Student: The target is a histidine phosphatase family protein from Lachnospiraceae: MTGKHRVILIRHVKTEYNETKRISGQADIAILQDTALEFIDDFTGVIYSSPLKRCRQTLEKLCPKLLDSVVYDSRLTERCMGIFEGNKQFEMQQKFPEYFIKGKLNVFKTVPEGEVFSEFYERVYSFYLDRLAKAEKNVLVCAHNQTLKVLKAILFQDEITLDYWDKNNFENGKMYEYYFE

The starting antibody Fv, numbered sequentially along each chain: VH: DVQLQESGPSLVKPSQTLSLTCSVTGDSSKGNVWSWIRKFPGNRLEYMGYVMYFGDAKYNPSLKSRISITRDTSKNQYYLDLNSVTTEDTATYYCANLQRDYWGQGTLVTVSA VL: DIVLTQSPATLSVTPGNSVSLSCRASQSISDKLHWYQQKSHESPRLLIKFAKTLESGIPSRFSGSGSGTDFTLSINSVETEDFGMYFCQQPRSMLVTFGGGTKLEIK

The two are predicted to dock like this:
Amino acid sequence: MTGKHRVILIRHVKTEYNETKRISGQADIAILQDTALEFIDDFTGVIYSSPLKRCRQTLEKLCPKLLDSVVYDSRLTERCMGIFEGNKQFEMQQKFPEYFIKGKLNVFKTVPEGEVFSEFYERVYSFYLDRLAKAEKNVLVCAHNQTLKVLKAILFQDEITLDYWDKNNFENGKMYEYYFE
Amino acid sequence: DVQLQESGPSLVKPSQTLSLTCSVTGDSSKGNVWSWIRKFPGNRLEYMGYVMYFGDAKYNPSLKSRISITRDTSKNQYYLDLNSVTTEDTATYYCANLQRDYWGQGTLVTVSA
Amino acid sequence: DIVLTQSPATLSVTPGNSVSLSCRASQSISDKLHWYQQKSHESPRLLIKFAKTLESGIPSRFSGSGSGTDFTLSINSVETEDFGMYFCQQPRSMLVTFGGGTKLEIK
Repeated sequence: MTGKHRVILIRHVKTEYNETKRISGQADIAILQDTALEFIDDFTGVIYSSPLKRCRQTLEKLCPKLLDSVVYDSRLTERCMGIFEGNKQFEMQQKFPEYFIKGKLNVFKTVPEGEVFSEFYERVYSFYLDRLAKAEKNVLVCAHNQTLKVLKAILFQDEITLDYWDKNNFENGKMYEYYFE
Repeated sequence: DVQLQESGPSLVKPSQTLSLTCSVTGDSSKGNVWSWIRKFPGNRLEYMGYVMYFGDAKYNPSLKSRISITRDTSKNQYYLDLNSVTTEDTATYYCANLQRDYWGQGTLVTVSA
Repeated sequence: DIVLTQSPATLSVTPGNSVSLSCRASQSISDKLHWYQQKSHESPRLLIKFAKTLESGIPSRFSGSGSGTDFTLSINSVETEDFGMYFCQQPRSMLVTFGGGTKLEIK
């Protein structure tokens, strides 16, 4: 079959941690409620989401009539950032400079109590293999910045370098549409 | 297109370390998971392990104490080291990116005194 | 880990006849099974993804079926270029595994 289908990636709406530049990881932070999104209640296809609160709440704003059809998948949960979670990135850079390169977190290092990047990649790849690799319907995936960077790299078979990581940020609440044959 | 080329010795003595290089050339699109696979004289394939572009590696448990897979991203090269080889390690060795179905042409390594 | 068992080990066939090759997984892998062909002095080549999806450029005489634990690769009207080794492979774990292979040879 040669038909096209859409894959829409959306990062959850901004949270207090995003606003204050704190590392979220798997901390279950609520969205800032004053953010408006245009409804997509007419979306046809499958909706996958991280089960974390900020993704659930984003979908409540984005597609309130489709919530019963959402497939929650824990493999889409943000990378666990261990002891860095809840702390400002600047403060973690001062305390733990070995985890940072040029003022940015070196995502390939494993922070204490955090998730090894290859294991994080592996669970996102597992989600792709089970849910997206054979998809013929349109798909929407609501998740987190790091999760979506990994998923996008898998979808396009791109190399995950520090340059890739820096250039492929997902903005809170923004939909990114891609077409696949 | 991406091309993969294995290089290294064709003959290694028992108890030594087998060291191979996979050189990746061609288009700038590269993969994240780089694997070594070997084919024994009886035509059996064995998946040896992989290294991620960013350095993490995972190995077949049957080889875990003897194997190391590493990379040099500045040279776009991936390396296999297999320690303490025996004649049972005689095989054709392939590097591959299985997610993209890219394989090297393979290199035969004979382990013999 | 997932073990893939292929049968038969060797299959002799006269060109023009049809054959089926079997792969059994030690546990359910849904449709997450790939088939590879390897001819003498060549690298393996992907034939079929996800049990039954033909790769681009693969002749339509090849087909795949099955799910769960039992999978079949079929070749309708075998041609002389089809002789060689056939491997199943599971991609569900990133430490992939291959079946033991089936040698398809001329009768």

Tutor: All structures and binding changes here are computed predictions, unconfirmed by measurement.

Student: The first design puts tyrosine in place of heavy-chain Lys58 and tryptophan in place of light-chain Arg92, which form salt bridges with target Glu122 and Asp130. Is binding expected to rise or fall?

Tutor: Fall sharply, most likely. No reliable pose emerges, perhaps because neither aromatic replaces the positive charge.

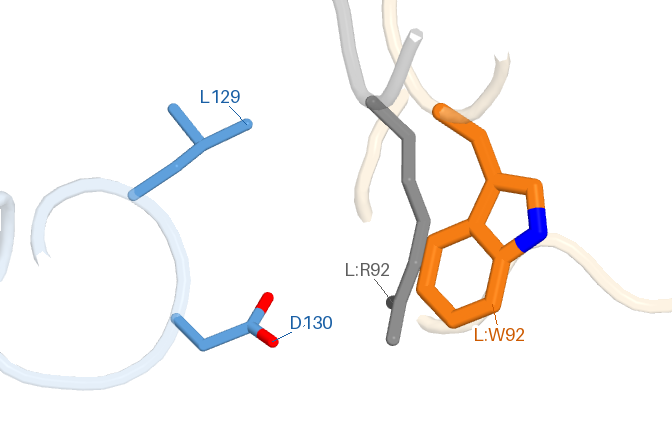
Tryptophan in place of light-chain Arg92, overlaid on the earlier pose near Leu129 and Asp130 (old side chain gray, new orange, target blue). Throughout, dashed lines are the polar contacts of just the one model drawn; the text goes by what most predictions agree on, which may be fewer bonds.

Student: Does predicted affinity improve with leucine in place of heavy-chain Tyr53, which lies against target Glu159 and Thr161, and arginine in place of light-chain Pro91, which grazes target Leu129?

Tutor: No, predicted affinity drops. The shorter leucine loses Thr161, a possible cause, while arginine only brushes target Tyr125 and Leu129.

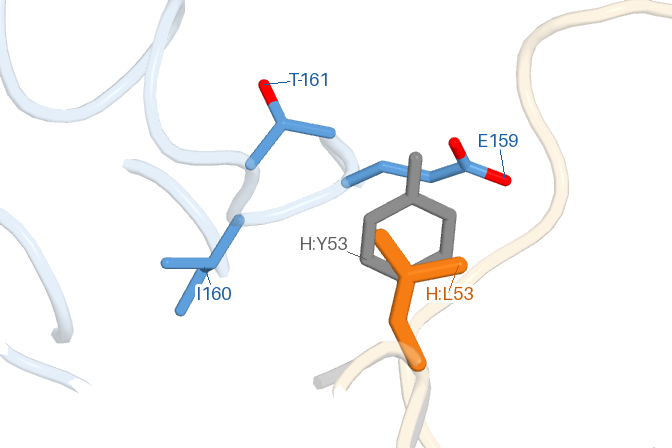
Leucine in place of heavy-chain Tyr53, with target Glu159, Ile160 and Thr161.

Student: Is it beneficial to put glutamine in place of heavy-chain Gly31 and proline in place of heavy-chain Tyr50? They skim target Glu159 and Glu122, respectively.

Tutor: No, it is predicted to be very detrimental, with no dependable pose. Removing glycine or adding proline may strain the backbone.

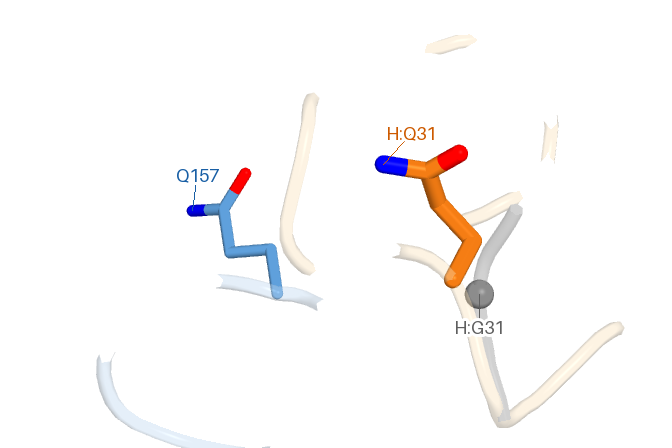
Glutamine in place of heavy-chain Gly31, overlaid on the earlier pose near target Gln157.

Student: Heavy-chain Asn32 touches target Tyr121 and Glu159 and hydrogen-bonds to the Asp158 and Ile160 backbone; heavy-chain Phe54 meets target Phe108 and Phe117. What would arginine in place of Asn32 and tyrosine in place of Phe54 do?

Tutor: They are predicted to weaken binding greatly. The pose is uncertain; arginine may be too long for asparagine's bonds.

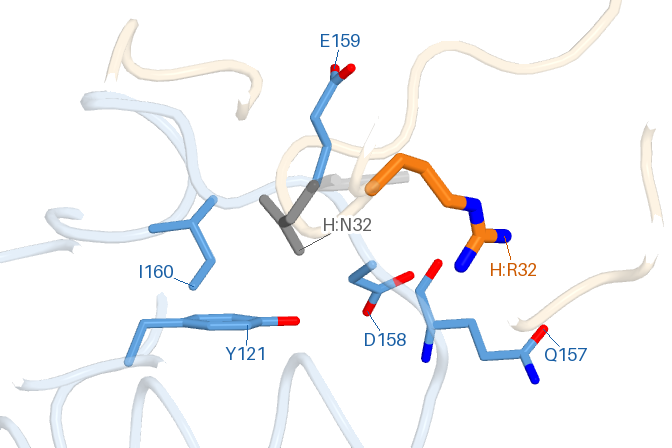
Arginine in place of heavy-chain Asn32, overlaid on the earlier pose near target Tyr121 and Gln157 to Ile160.

Student: Heavy-chain Asp56 hydrogen-bonds to target Ser118, including its backbone, and heavy-chain Gln99 rests on target Tyr125. Do tryptophan in place of Asp56 and histidine in place of Gln99 enhance modelled affinity?

Tutor: No, computed affinity is diminished. Both hydrogen-bond to those partners, but the bond to Ser118's backbone disappears, which may matter.

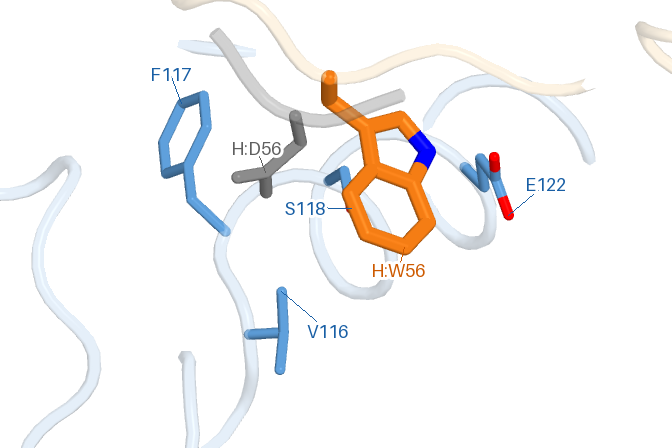
Tryptophan in place of heavy-chain Asp56, with target Phe117, Ser118 and Glu122.

Student: Does it help to have methionine in place of heavy-chain Val33, which grazes target Tyr121, and leucine in place of light-chain Met94, which contacts target Tyr121, Glu122 and Tyr125?

Tutor: No, the prediction worsens. Leucine keeps those partners and methionine finds no steady one, so contacts explain little.

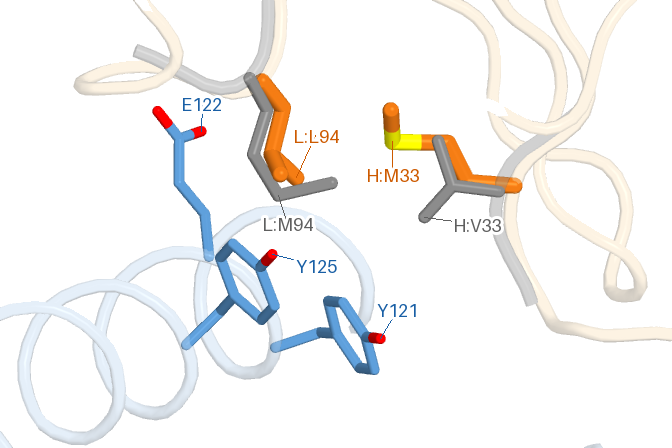
Leucine in place of light-chain Met94 and methionine in place of heavy-chain Val33, with target Tyr121, Glu122 and Tyr125.

Student: Next come phenylalanine in place of heavy-chain Asn32, the backbone binder, and tyrosine in place of light-chain Lys32, which touches target Leu129 and Asp130. Is predicted binding stronger or weaker?

Tutor: Much weaker, in the prediction, with no trustworthy pose. Phenylalanine cannot supply asparagine's hydrogen bonds, though tyrosine may contribute too.

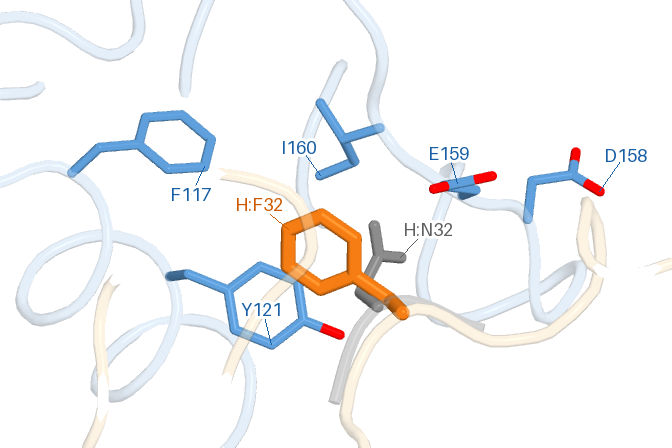
Phenylalanine in place of heavy-chain Asn32, with target Tyr121 and Asp158 to Ile160.

Student: Light-chain Asp31 forms a salt bridge with target Lys134; light-chain Phe50 covers target Leu129, Ala133 and Lys134. Is computed affinity enhanced by phenylalanine in place of Asp31, tyrosine in place of Phe50 and glycine in place of heavy-chain Val33?

Tutor: No, predicted affinity falls steeply and the pose is unresolved. Removing the salt bridge is one possible cause.

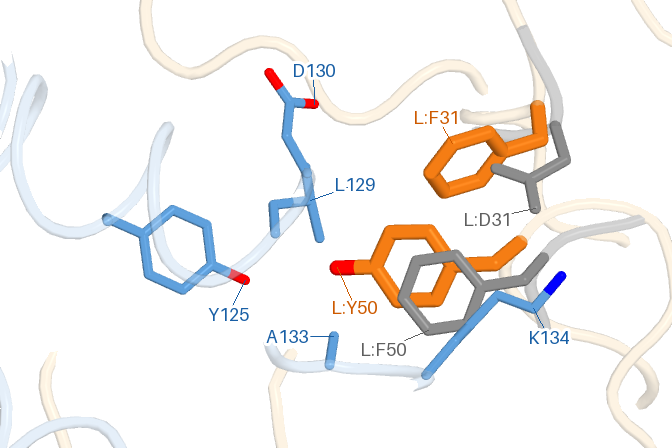
Tyrosine in place of light-chain Phe50 and phenylalanine in place of light-chain Asp31, overlaid on the earlier pose near target Leu129, Ala133 and Lys134.

Student: Would modelled binding benefit from glutamate in place of that same Phe50, with leucine in place of heavy-chain Met52, which touches target Tyr121?

Tutor: No, the predicted harm is large, and no convincing pose forms. A charge probably suits Leu129 and Ala133 poorly.

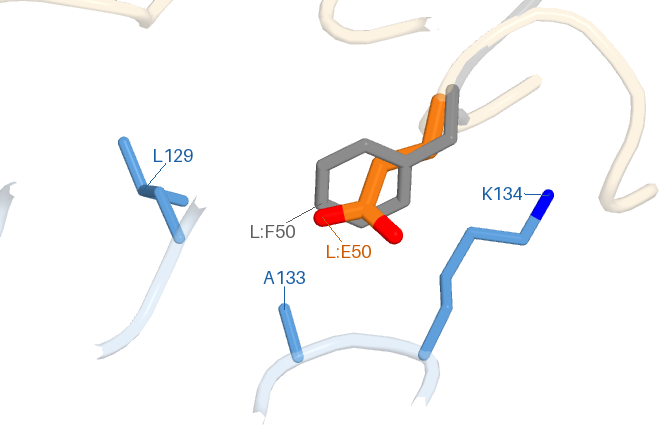
Glutamate in place of light-chain Phe50, with target Leu129, Ala133 and Lys134.

Student: Take tryptophan in place of heavy-chain Phe54, leucine in place of heavy-chain Gln99 and leucine in place of light-chain Pro91. The originals meet the target's two phenylalanines, Tyr125 and, faintly, Leu129. Would binding be expected to rise or fall?

Tutor: Rise, most likely, and this replaces the start as the working design. Tryptophan keeps Phe108 and Phe117, adds target Tyr121 and Ile160, and hydrogen-bonds to Ser118. Leu91 settles against Leu129, while Leu99 only skims the target. Fuller hydrophobic packing may outweigh losses such as light-chain Arg92's salt bridge, but no edit earns sole credit.

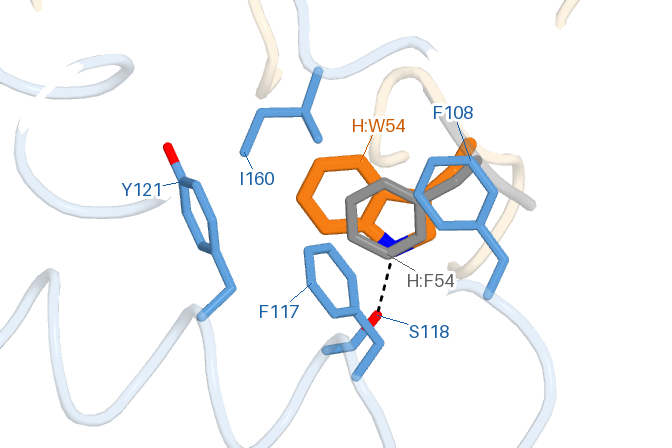
Tryptophan in place of heavy-chain Phe54, with target Phe108, Phe117, Ser118, Tyr121 and Ile160.

Student: Light-chain Lys32 now touches target Leu129 and pairs with Asp130; light-chain Thr53 has no steady contact. Do leucine in place of Lys32 and isoleucine in place of Thr53 enhance computed affinity?

Tutor: Yes, predicted affinity is enhanced, and both join the working design. Leucine keeps Leu129 and isoleucine reaches target Lys134, plausibly extending the nonpolar packing. Light-chain Arg92 regains Asp130, though near the like-charged target Arg75.

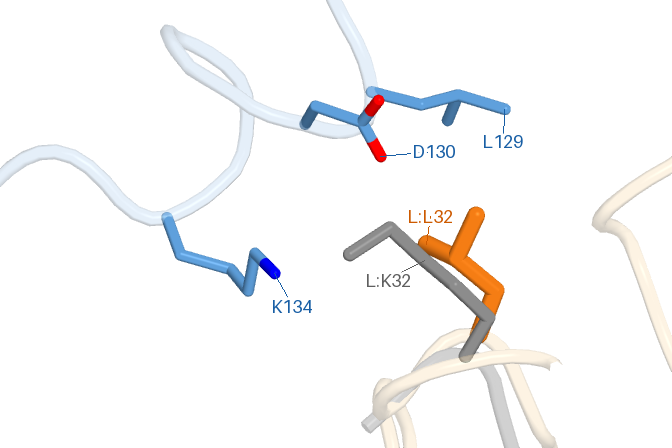
Leucine in place of light-chain Lys32, with target Leu129, Asp130 and Lys134.

Student: Is histidine in place of heavy-chain Lys58, Glu122's partner, beneficial alongside leucine in place of light-chain Phe50, over Leu129, Ala133 and Lys134?

Tutor: No, the model finds it detrimental. Histidine loses the salt bridge and leucine loses target Leu129; either could be responsible.

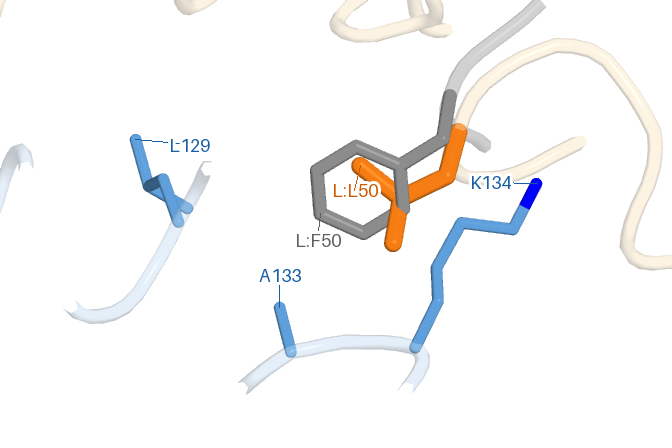
Leucine in place of light-chain Phe50, with target Leu129, Ala133 and Lys134.

Student: How does predicted binding respond to tyrosine in place of that Phe50 and leucine in place of heavy-chain Asp56, which hydrogen-bonds to target Ser118?

Tutor: It most likely drops far below the working design's. Tyrosine keeps phenylalanine's partners, while leucine touches Ser118 without bonding. The lost bond or added hydroxyl may be costly.

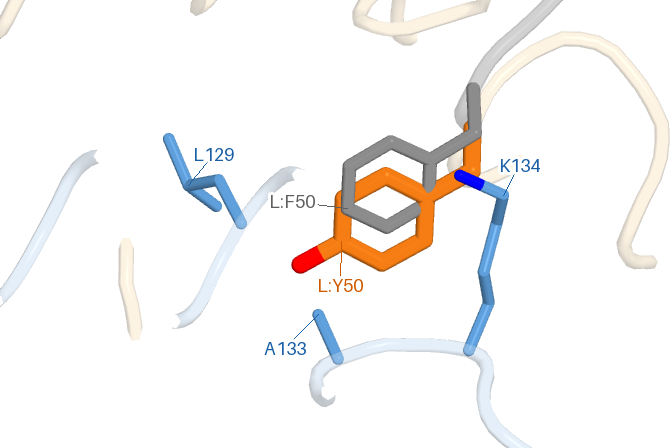
Tyrosine in place of light-chain Phe50, with target Leu129, Ala133 and Lys134.

Student: Does modelled affinity improve with arginine in place of heavy-chain Ser29, which brushes target Glu159, and leucine in place of heavy-chain Met52, against target Tyr121?

Tutor: Yes, computed affinity improves, and the working design takes both. Arginine lies along target Phe156 and Gln157 and forms a salt bridge with Asp158, plausibly suiting this acidic loop. Leucine shifts to target Ser118, and heavy-chain Gly31 bonds backbone to backbone with Gln157, although light-chain Arg92 loses Asp130 again.

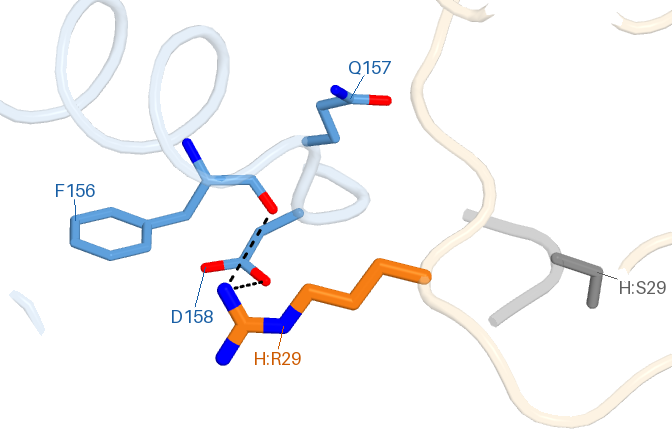
Arginine in place of heavy-chain Ser29, with the old binder overlaid on the new pose near target Phe156, Gln157 and Asp158.

Student: Is it beneficial to put glutamate in place of that Gly31 and arginine in place of light-chain Lys49, a framework residue without steady target contact?

Tutor: No, it is predicted to be highly detrimental. Arginine just grazes target Ala133. Glutamate loses the Gln157 backbone bond and may be repelled by the acidic loop.

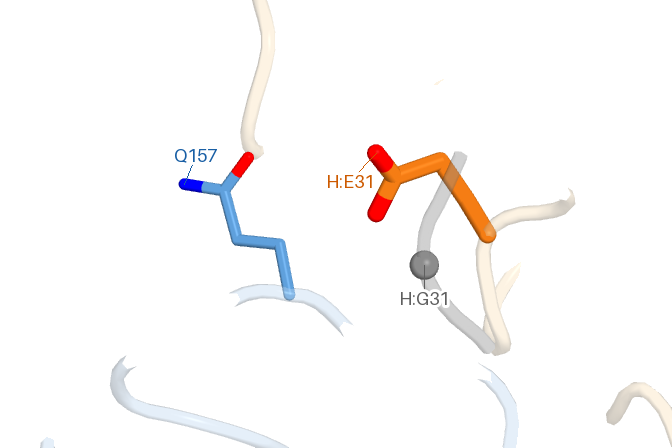
Glutamate in place of heavy-chain Gly31, with target Gln157.

Student: Heavy-chain Tyr53 lies against target Glu159 and Thr161. Would threonine in place of Tyr53, with arginine in place of heavy-chain Gly31, be expected to raise or lower predicted binding?

Tutor: The prediction is a large drop. Arginine bonds to Gln157's backbone, but threonine loses Thr161. Neutral, negative and positive replacements for Gly31 all accompany large predicted losses, suggesting size or backbone shape matters, though none is tested alone.

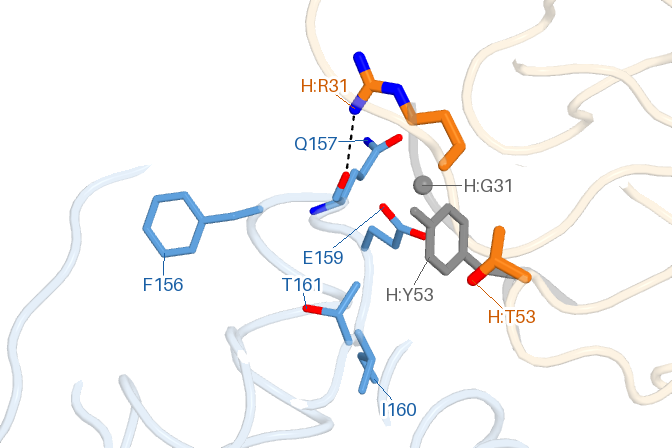
Threonine in place of heavy-chain Tyr53 and arginine in place of heavy-chain Gly31, with target Gln157, Glu159 and Thr161.

Student: Which design is best overall?

Tutor: The working design, with heavy-chain Arg29, Leu52, Trp54 and Leu99 and light-chain Leu32, Ile53 and Leu91. It is predicted to bind far better than the start, with a confidently modelled interface: VH: DVQLQESGPSLVKPSQTLSLTCSVTGDSRKGNVWSWIRKFPGNRLEYMGYVLYWGDAKYNPSLKSRISITRDTSKNQYYLDLNSVTTEDTATYYCANLLRDYWGQGTLVTVSA VL: DIVLTQSPATLSVTPGNSVSLSCRASQSISDLLHWYQQKSHESPRLLIKFAKILESGIPSRFSGSGSGTDFTLSINSVETEDFGMYFCQQLRSMLVTFGGGTKLEIK

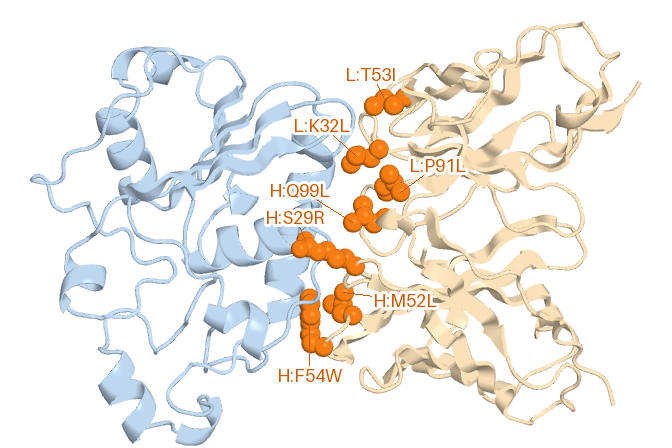
The final complex, with the target pale blue, the binder pale orange and changed side chains as orange spheres.

Student: What does this target want from a binder?

Tutor: The predictions favor heavy-chain Trp54 against the target's aromatic cluster, and nonpolar light-chain Leu32, Phe50, Ile53, Leu91 and Met94 along target Tyr121 to Lys134. At the target's acidic loop, they favor heavy-chain Arg29 for charge, Gly31 and Asn32 for backbone bonds, and Tyr53 for reach. They also favor keeping heavy-chain Asp56 on Ser118, heavy-chain Lys58 on Glu122 and light-chain Asp31 on Lys134.

They disfavor bulk at heavy-chain 31 and 32, shorter side chains at heavy-chain 53, and replacing light-chain Phe50. Since edits always come in groups, each preference remains an inference.